# Nanobody edits at the interface with a PepSY domain-containing protein

Target, the PepSY domain-containing protein of *Falseniella ignava* (possibly one domain of it): MTSFAEKYQIMPVAKAIARFQKLYPEAKLTKIQLEYEGPFLKYDLEGMDASTKYTIDLNAQTGETLKSSDRPLKEKEVARRDSYALNINNLLPLEEITQTALDAVPVDHPIQWELDRKRERTYWKVEVVNQQGGELYEAKVDAQEGTLLEMKLKH

Starting nanobody, numbered sequentially from its first residue: QVQLQESGGGLEQAGDSLRLSCAASGLTDPVLAMGWFRQAPGKEREFVAYIWVLYGDMYYTNSVKGRFTISRDNAKNTVYLQMNSLKPEDTAVYYCARVVIKRSGGSPSLENYWGQGTQVTVSS

This is the structural model for those sequences.
Amino acid sequence: MTSFAEKYQIMPVAKAIARFQKLYPEAKLTKIQLEYEGPFLKYDLEGMDASTKYTIDLNAQTGETLKSSDRPLKEKEVARRDSYALNINNLLPLEEITQTALDAVPVDHPIQWELDRKRERTYWKVEVVNQQGGELYEAKVDAQEGTLLEMKLKH
Amino acid sequence: QVQLQESGGGLEQAGDSLRLSCAASGLTDPVLAMGWFRQAPGKEREFVAYIWVLYGDMYYTNSVKGRFTISRDNAKNTVYLQMNSLKPEDTAVYYCARVVIKRSGGSPSLENYWGQGTQVTVSS
């Protein structure tokens, strides 16, 4: 009973995505991030429809909306909107992604998860620190297959 | 400007207790961890105790486990070190620390802030 979900007591990524989609049904998600923002973890979700960028921040443990905003798309964003869209189909549970990252690095305190896209591959970047906070590692884990793609010491 | 202010140091006898405090001001970035290091004469600075803010996990170096207790008061932005059963080997300058997360363009990095230190001397 020491799973990531039990220790961190956060709502699943899929629930955060569903919340965004209910609020902005025409928008495609372009940013999905879970991060420590002291003293809690926060989901930061962004998406774009044909004209507008939408942002919501959620307390990941309580589900409370912390912030929501929108603005018109910039000219470059209109032109590149499809290239920003994330592939959110068949994402593995964040617990599985996190465990793969923790198994790959010599430290054990994850502080940030960012869903990212490069060509045809969708992956999580997971930032993990040591007990004393002096070392920061990054692990990249394929978001749909769950394989470790890369890990490195950042700091 | 970030300032960390330690207090509570002094001269004690072996077996006595002492409580250190460290208040922080000027911190605008999220605090990830806070705690205490110490440096004895002629030795390198060593880890003593740390609290992880997100989950409250507490870590101690082996030589102080069961004798020292770290705690915090969020309302006062203060971290404490309760030092019981003091030994001459605990003699050192004690430094408080804060580890913060800085984000530039969404990429995290860590920054450590240190206090000026407070002397603890334990005589036999």

The structures and outcomes below were all computed; no assay has tested whether any of these designs binds.

## CDR1 and CDR2 at the target's Tyr36, Gln132 and Tyr8

Round 1 placed threonine in place of Pro30 (CDR1) and isoleucine in place of Tyr50 (CDR2). With both edits, the binder was predicted to bind the target more tightly, and they were carried forward as the current lead. Thr30 still packed on the target's Tyr36 and Glu37, and Ile50 still packed on its Gln132. The new contacts came from the binder's Tyr55, which hydrogen-bonded to the backbone of Tyr8 and to Gln61. The contacts do not show which edit mattered.

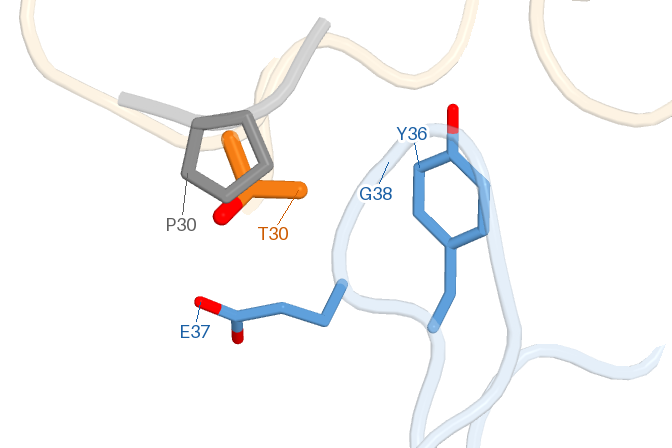
Threonine in place of Pro30 near target residues Tyr36, Glu37 and Gly38, with the old side chain gray, the new one orange and the target blue. Only one of the repeated predictions is pictured each time, with dashes for its possible hydrogen bonds; the text goes by what most predictions agree on, which may be fewer bonds.

Round 2 placed tryptophan in place of both Tyr55 (CDR2) and Leu110 (CDR3). With these edits, the binder was predicted to grip the target far worse, so the current lead stayed. Tyr55 had packed on the target's Tyr8 and Gln61 and hydrogen-bonded there, while Leu110 had packed on Val129 and Leu136. Neither tryptophan settled into a reliable modelled position. Both are larger than the residues they replaced and may not have fitted, though the pair cannot be separated.

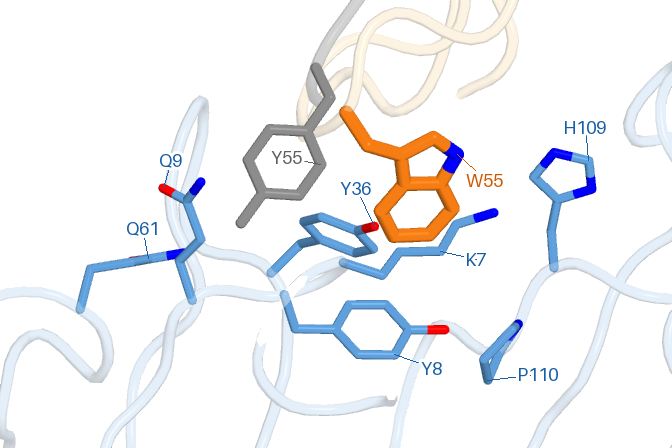
Tryptophan in place of Tyr55, shown with target residues Tyr8, Gln61 and His109.

## Trp52 and Leu32, with their CDR2 and CDR3 neighbours

Round 3 placed methionine in place of Trp52 (CDR2) and tyrosine in place of Ser107 (CDR3). The variant was scored, and the predicted verdict was detrimental; the lead was kept. Trp52 had packed on the target's His109, Val129 and Gln131, with a side-chain hydrogen bond to the backbone of Gln131. Met52 kept only the packing on His109 and Gln131. Ser107 had hydrogen-bonded to the target's Lys154, which Tyr107 hardly met. Methionine's lack of an aromatic ring may have contributed.

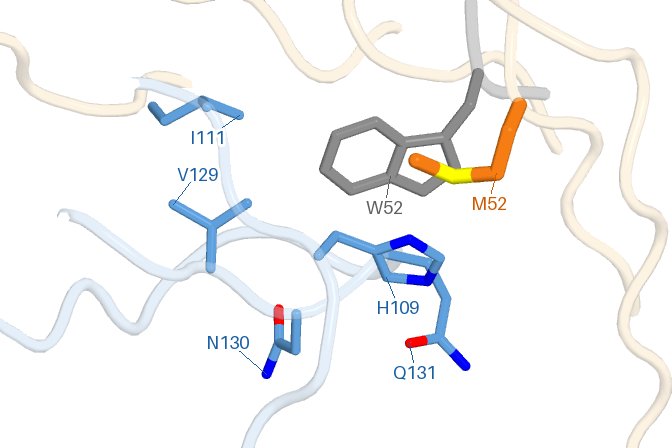
Methionine in place of Trp52, shown with target residues His109, Val129 and Gln131.

Round 4 placed arginine in place of Leu32 (CDR1) and phenylalanine in place of Trp52. This was predicted to be a far poorer binder than the current lead, which was retained. Leu32 had packed on the target's Tyr36 and Val129, and Trp52 had made the contacts described in round 3. Neither new side chain could be placed with confidence. A positive charge is a poor substitute for leucine beside a valine, which may explain part of the loss, but the edits were not tested apart.

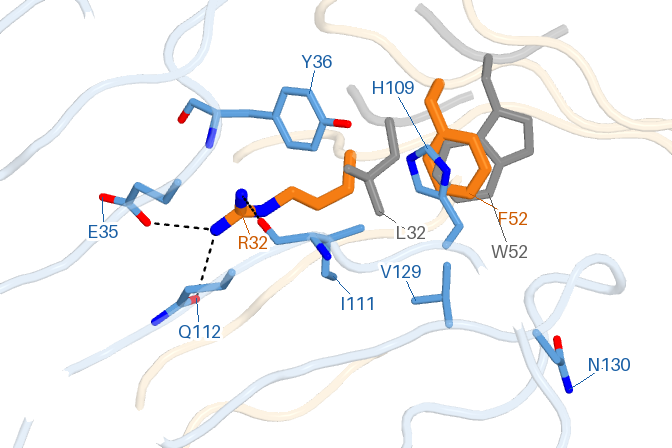
Arginine in place of Leu32 and phenylalanine in place of Trp52, shown with target residues Tyr36, His109 and Val129.

Round 5 placed phenylalanine in place of Val53 and tryptophan in place of Asp57, both in CDR2. With these edits, the binder was predicted to bind less tightly, and neither was kept. Asp57 had formed a salt bridge with the target's Lys7; Trp57 packed on His109 instead. Phe53 kept Val53's packing on the target's Tyr36 but lost that on Pro39. The whole pose shifted, and the binder's Leu32 came away from Tyr36. Uncharged tryptophan cannot replace a salt bridge, a likely part of the cost.

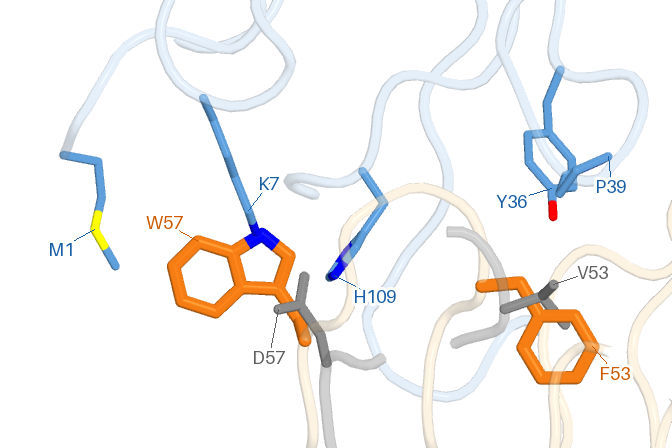
Tryptophan in place of Asp57 and phenylalanine in place of Val53, shown with target residues Lys7, Tyr36, Pro39 and His109.

Round 6 placed histidine in place of Leu32 and threonine in place of Ser107. With them, the binder was predicted to grip the target worse, and the lead was unchanged. His32 still packed on the target's Tyr36 but exchanged Val129 for Ile111. Thr107 lost the hydrogen bond Ser107 had made to Lys154. The binder's Arg103 gained a salt bridge with the target's Glu127, while Ile101 lost its packing on Tyr36. Histidine is more polar than leucine, so it may suit these nonpolar neighbours less well.

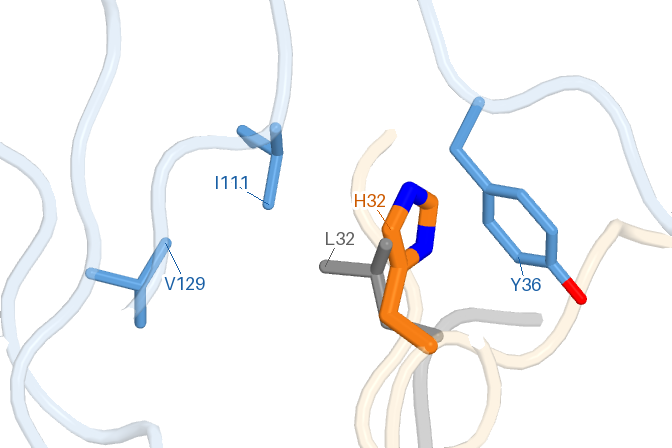
Histidine in place of Leu32, shown with target residues Tyr36, Ile111 and Val129.

Round 7 placed phenylalanine in place of Trp52 and serine in place of Val99 (CDR3). The variant was scored, and the predicted verdict was strongly detrimental; the lead stood. Phe52 packed on the target's His109 and Gln131 but lost Val129 and the hydrogen bond to the backbone of Gln131. Ser99 replaced Val99's packing on Gly133 with a hydrogen bond to that residue's backbone. The binder's Tyr55 also lost its hydrogen bonds to Tyr8 and Gln61. Phenylalanine is aromatic, but it is smaller than tryptophan and its side chain cannot hydrogen-bond in the same way.

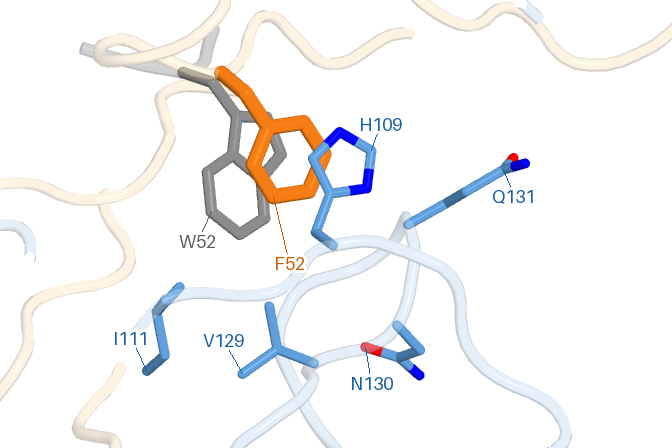
Phenylalanine in place of Trp52, shown with target residues His109, Val129 and Gln131.

Round 8 placed serine in place of Thr30 and phenylalanine in place of Gly106 (CDR3). This was predicted to be a far poorer binder than the current lead, and both edits were dropped. Thr30 had packed on the target's Tyr36 and Glu37; Ser30 only grazed Gly38. Gly106 had made a backbone hydrogen bond to Gln112, which was lost, and Phe106 had little contact with the target. The binder's Ile101 also left Tyr36 and Ile111. Phenylalanine's bulk where glycine has no side chain may have disturbed the loop.

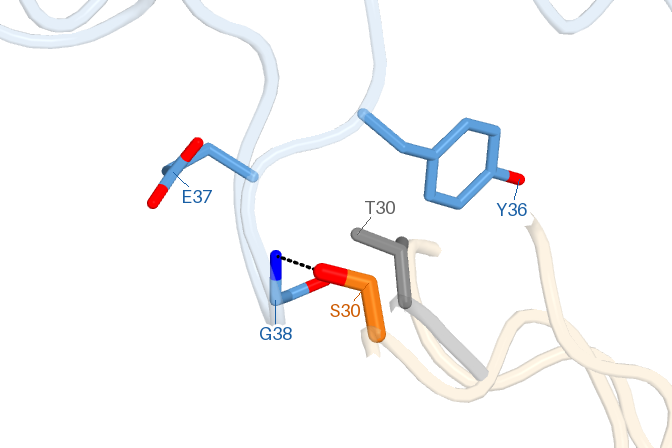
Serine in place of Thr30, shown with target residues Tyr36, Glu37 and Gly38.

## The CDR3 arm and the CDR2 strand

Round 9 placed phenylalanine in place of Pro108 and histidine in place of Asn112, both in CDR3. With these edits, the binder was predicted to bind about as tightly, and the lead was not replaced. Pro108 had packed on the target's Gln112 and Glu127, with a backbone hydrogen bond to Lys154. Phe108 kept that packing and added Ile111 and Leu136, but lost the hydrogen bond. His112, like Asn112, made only slight contact around Gly133. Hydrogen bonds from the binder's Arg103 and Gly106 to Gln112 also disappeared, perhaps offsetting the added nonpolar packing.

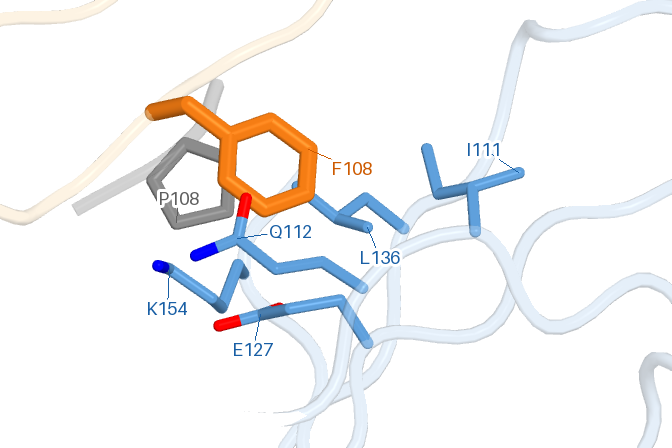
Phenylalanine in place of Pro108, shown with target residues Ile111, Gln112, Glu127, Leu136 and Lys154.

Round 10 placed alanine in place of Val53 and asparagine in place of Tyr59, both in CDR2. With them, the binder was predicted to grip the target about the same, and the lead was left alone. Ala53 made only slight contact with the target's Tyr36, and Val53's packing on Pro39 was gone. Tyr59 had packed on His109 and Gln131 and hydrogen-bonded to His109; Asn59 packed only on Gln131. The binder's Trp52 now hydrogen-bonded to His109, which may have made up for part of the loss.

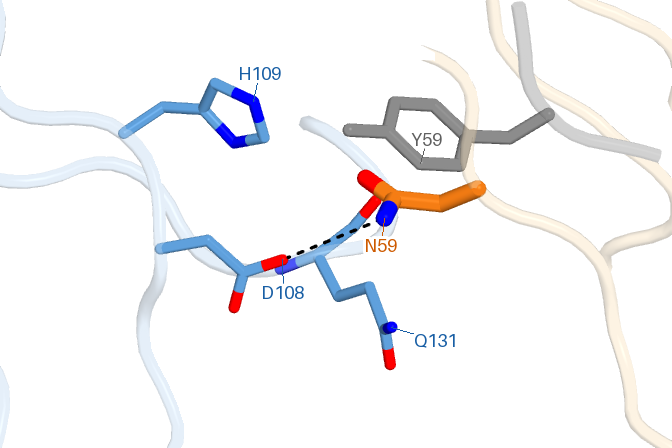
Asparagine in place of Tyr59, shown with target residues Asp108, His109 and Gln131.

Round 11 placed methionine in place of both Leu54 (CDR2) and Ile101 (CDR3). The variant was scored, and the predicted verdict was inconsequential; the lead remained. Leu54 had packed on the target's Tyr8, Tyr36, Phe40 and Leu41, of which Met54 kept Tyr36 and Leu41. Ile101 had packed on Tyr36 and Ile111, and Met101 kept only Ile111. Methionine is also nonpolar, which may be why the narrower contacts cost little.

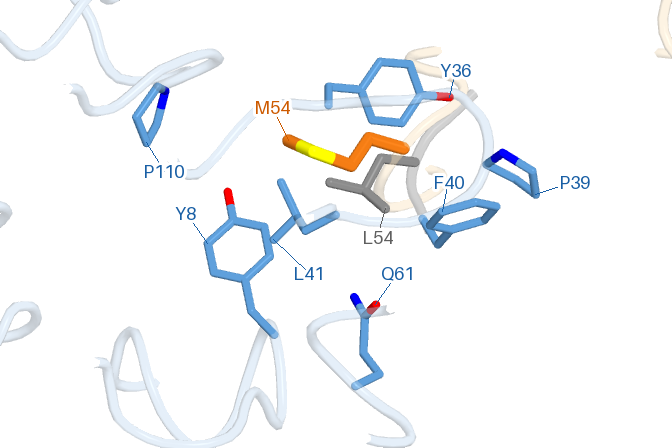
Methionine in place of Leu54, shown with target residues Tyr8, Tyr36, Phe40 and Leu41.

Round 12 placed glutamate in place of Tyr55 and tyrosine in place of Pro108. This was predicted to be a far poorer binder than the current lead, which was kept. Glu55 packed on the target's Lys7 and Tyr8 and hydrogen-bonded to Tyr8 and His109. Tyr108 hydrogen-bonded to Glu35 but lost Pro108's packing on Glu127 and its backbone hydrogen bond to Lys154. The binder's Val53 also left Tyr36 and Pro39. With new polar contacts at both sites, the contacts do not readily explain so large a drop.

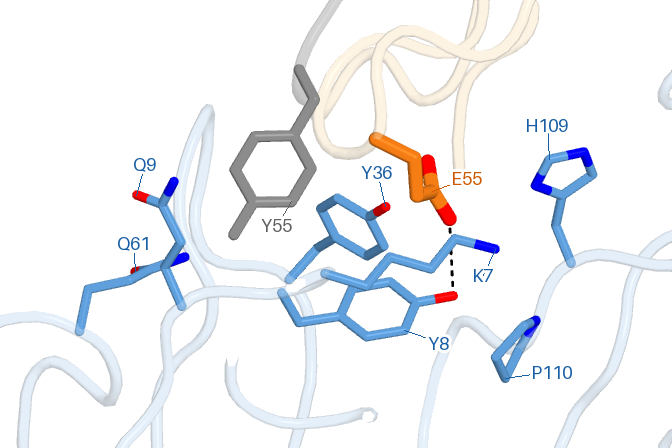
Glutamate in place of Tyr55, shown with target residues Lys7, Tyr8, Gln61 and His109.

## The CDR2 tip and the end of CDR3

Round 13 placed isoleucine in place of Tyr55 and leucine in place of Ser109 (CDR3). With these edits, the binder was predicted to bind more tightly, and both were carried forward into a new current lead. Ile55 gave up Tyr55's hydrogen bonds to the target's Tyr8 backbone and Gln61, packing instead on Lys7, Tyr8 and His109. Leu109 had no lasting contact with the target, and Ser109 had made little. Compact, nonpolar isoleucine may suit the packing here, but Leu109's share is unknown.

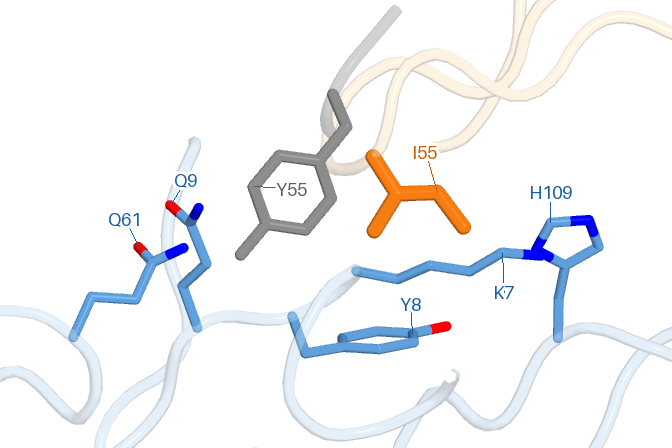
Isoleucine in place of Tyr55, shown with target residues Lys7, Tyr8, Gln61 and His109.

Round 14 placed asparagine in place of Leu32 and tyrosine in place of Leu54. With them, the binder was predicted to grip the target far worse, and the lead held. Leu32 had packed on the target's Tyr36 and Ile111, and Leu54 on Tyr8, Tyr36 and Leu41. Neither replacement had a dependable modelled position. Both are more polar than leucine, a plausible mismatch with these surroundings.

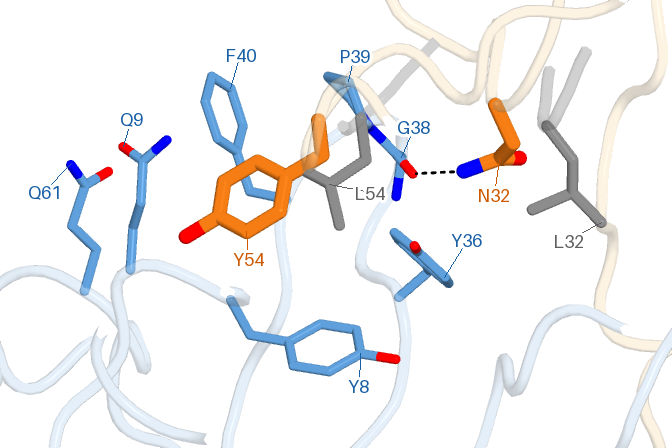
Tyrosine in place of Leu54 and asparagine in place of Leu32, shown with target residues Tyr8, Tyr36 and Phe40.

Round 15 placed serine in place of Gly106 and arginine in place of Leu110. The variant was scored, and the predicted verdict was strongly detrimental; neither edit was kept. Leu110 had packed on the target's Ile111, Val129 and Leu136. Arg110 kept Val129 and reached Gly133, Gly134 and His155, hydrogen-bonding to all three. Ser106 lost the slight contact Gly106 had made. The new hydrogen bonds may not have repaid placing a charge where leucine had nonpolar neighbours.

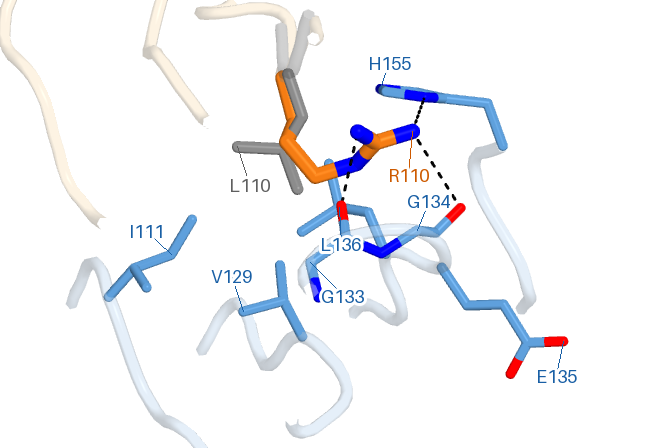
Arginine in place of Leu110, shown with target residues Val129, Gly133, Gly134, Leu136 and His155.

Round 16 placed phenylalanine in place of Leu54 and aspartate in place of Asn112. This was predicted to be a far poorer binder than the current lead, which was unchanged. Phe54 kept Leu54's packing and added the target's Pro39, Phe40 and Gln61. Asp112 lost a slight contact with Gly133 and Gly134. Elsewhere, the binder's Ile101 left Tyr36, and Pro108 exchanged Gln112 and Glu127 for Leu136. Phe54's greater bulk may have disturbed these neighbours, but its own contacts do not explain the loss.

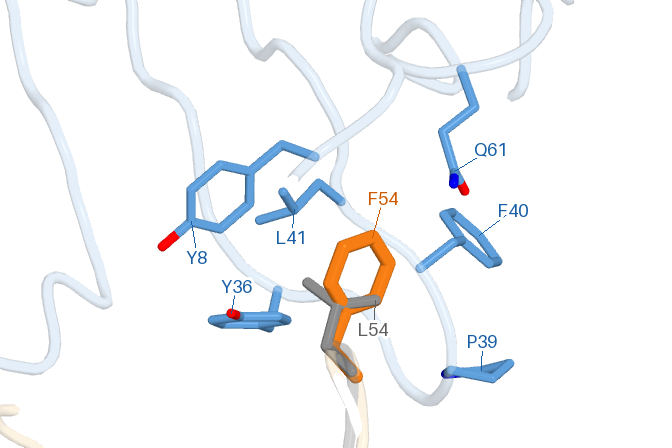
Phenylalanine in place of Leu54, shown with target residues Tyr8, Tyr36, Pro39, Phe40 and Leu41.

Round 17 placed tyrosine in place of Leu32 and glutamate in place of Leu110. With these edits, the binder was predicted to bind far less tightly, and the lead was kept. Leu32 had packed on the target's Tyr36 and Ile111, and Leu110 on Ile111, Val129 and Leu136. Neither new side chain was modelled with confidence. Glutamate's charge is a poor match for those nonpolar residues, a likely but unisolated cause.

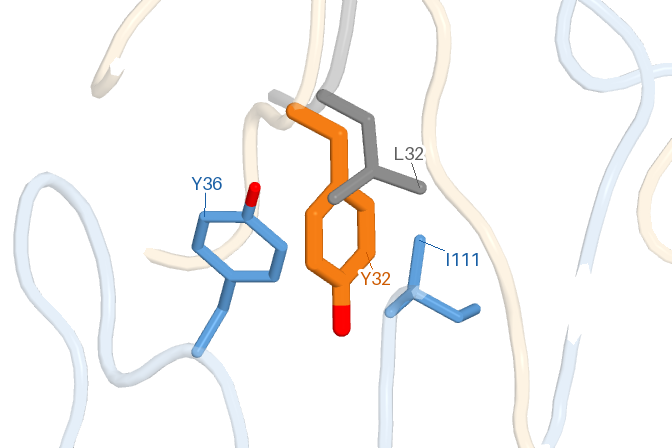
Tyrosine in place of Leu32, shown with target residues Tyr36 and Ile111.

## The resulting design

The overall best was the lead from round 13, which carries Thr30, Ile50, Ile55 and Leu109 and was predicted to be a far better binder than the starting nanobody: QVQLQESGGGLEQAGDSLRLSCAASGLTDTVLAMGWFRQAPGKEREFVAIIWVLIGDMYYTNSVKGRFTISRDNAKNTVYLQMNSLKPEDTAVYYCARVVIKRSGGSPLLENYWGQGTQVTVSS

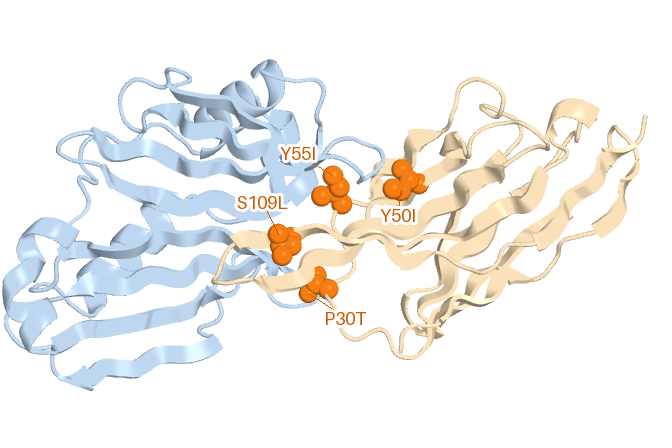
The whole final complex, with the target pale blue, the binder pale orange and the side chains that differ from the start as orange spheres.

## What this target wants from a binder

The predictions favor a nonpolar core flanked by a few polar contacts. Trp52 of the binder is its broadest anchor, packing on the target's His109, Val129, Gln131 and Gly133 and hydrogen-bonding to the backbone of Gln131. Methionine and phenylalanine there both accompanied losses.

Leucine is favored at binder positions 32 and 110, beside the target's Ile111 and, respectively, Tyr36 or Val129 and Leu136. Every replacement tried at either position came with a poorer prediction, though always alongside another edit. At position 54, against the target's Tyr8, Tyr36 and Leu41, leucine or methionine is favored over phenylalanine or tyrosine. At position 55, isoleucine beside Lys7, Tyr8 and His109 is favored over tryptophan or glutamate, with tyrosine in between.

Asp57 is worth keeping for its salt bridge with the target's Lys7, although only tryptophan was tried in its place. Gly106 is also best left alone, since both phenylalanine and serine coincided with large losses. Positions 53, 59 and 101 look more tolerant: alanine, asparagine and methionine, respectively, appeared in pairs predicted to match the lead.

The predictions advise against charge at positions 32 and 110 and extra bulk at positions 54 and 55. They also caution against counting contacts alone, since some variants gained contacts and still fared far worse. Because every round joined two edits, testing them singly would be the clearest way to firm up these lessons.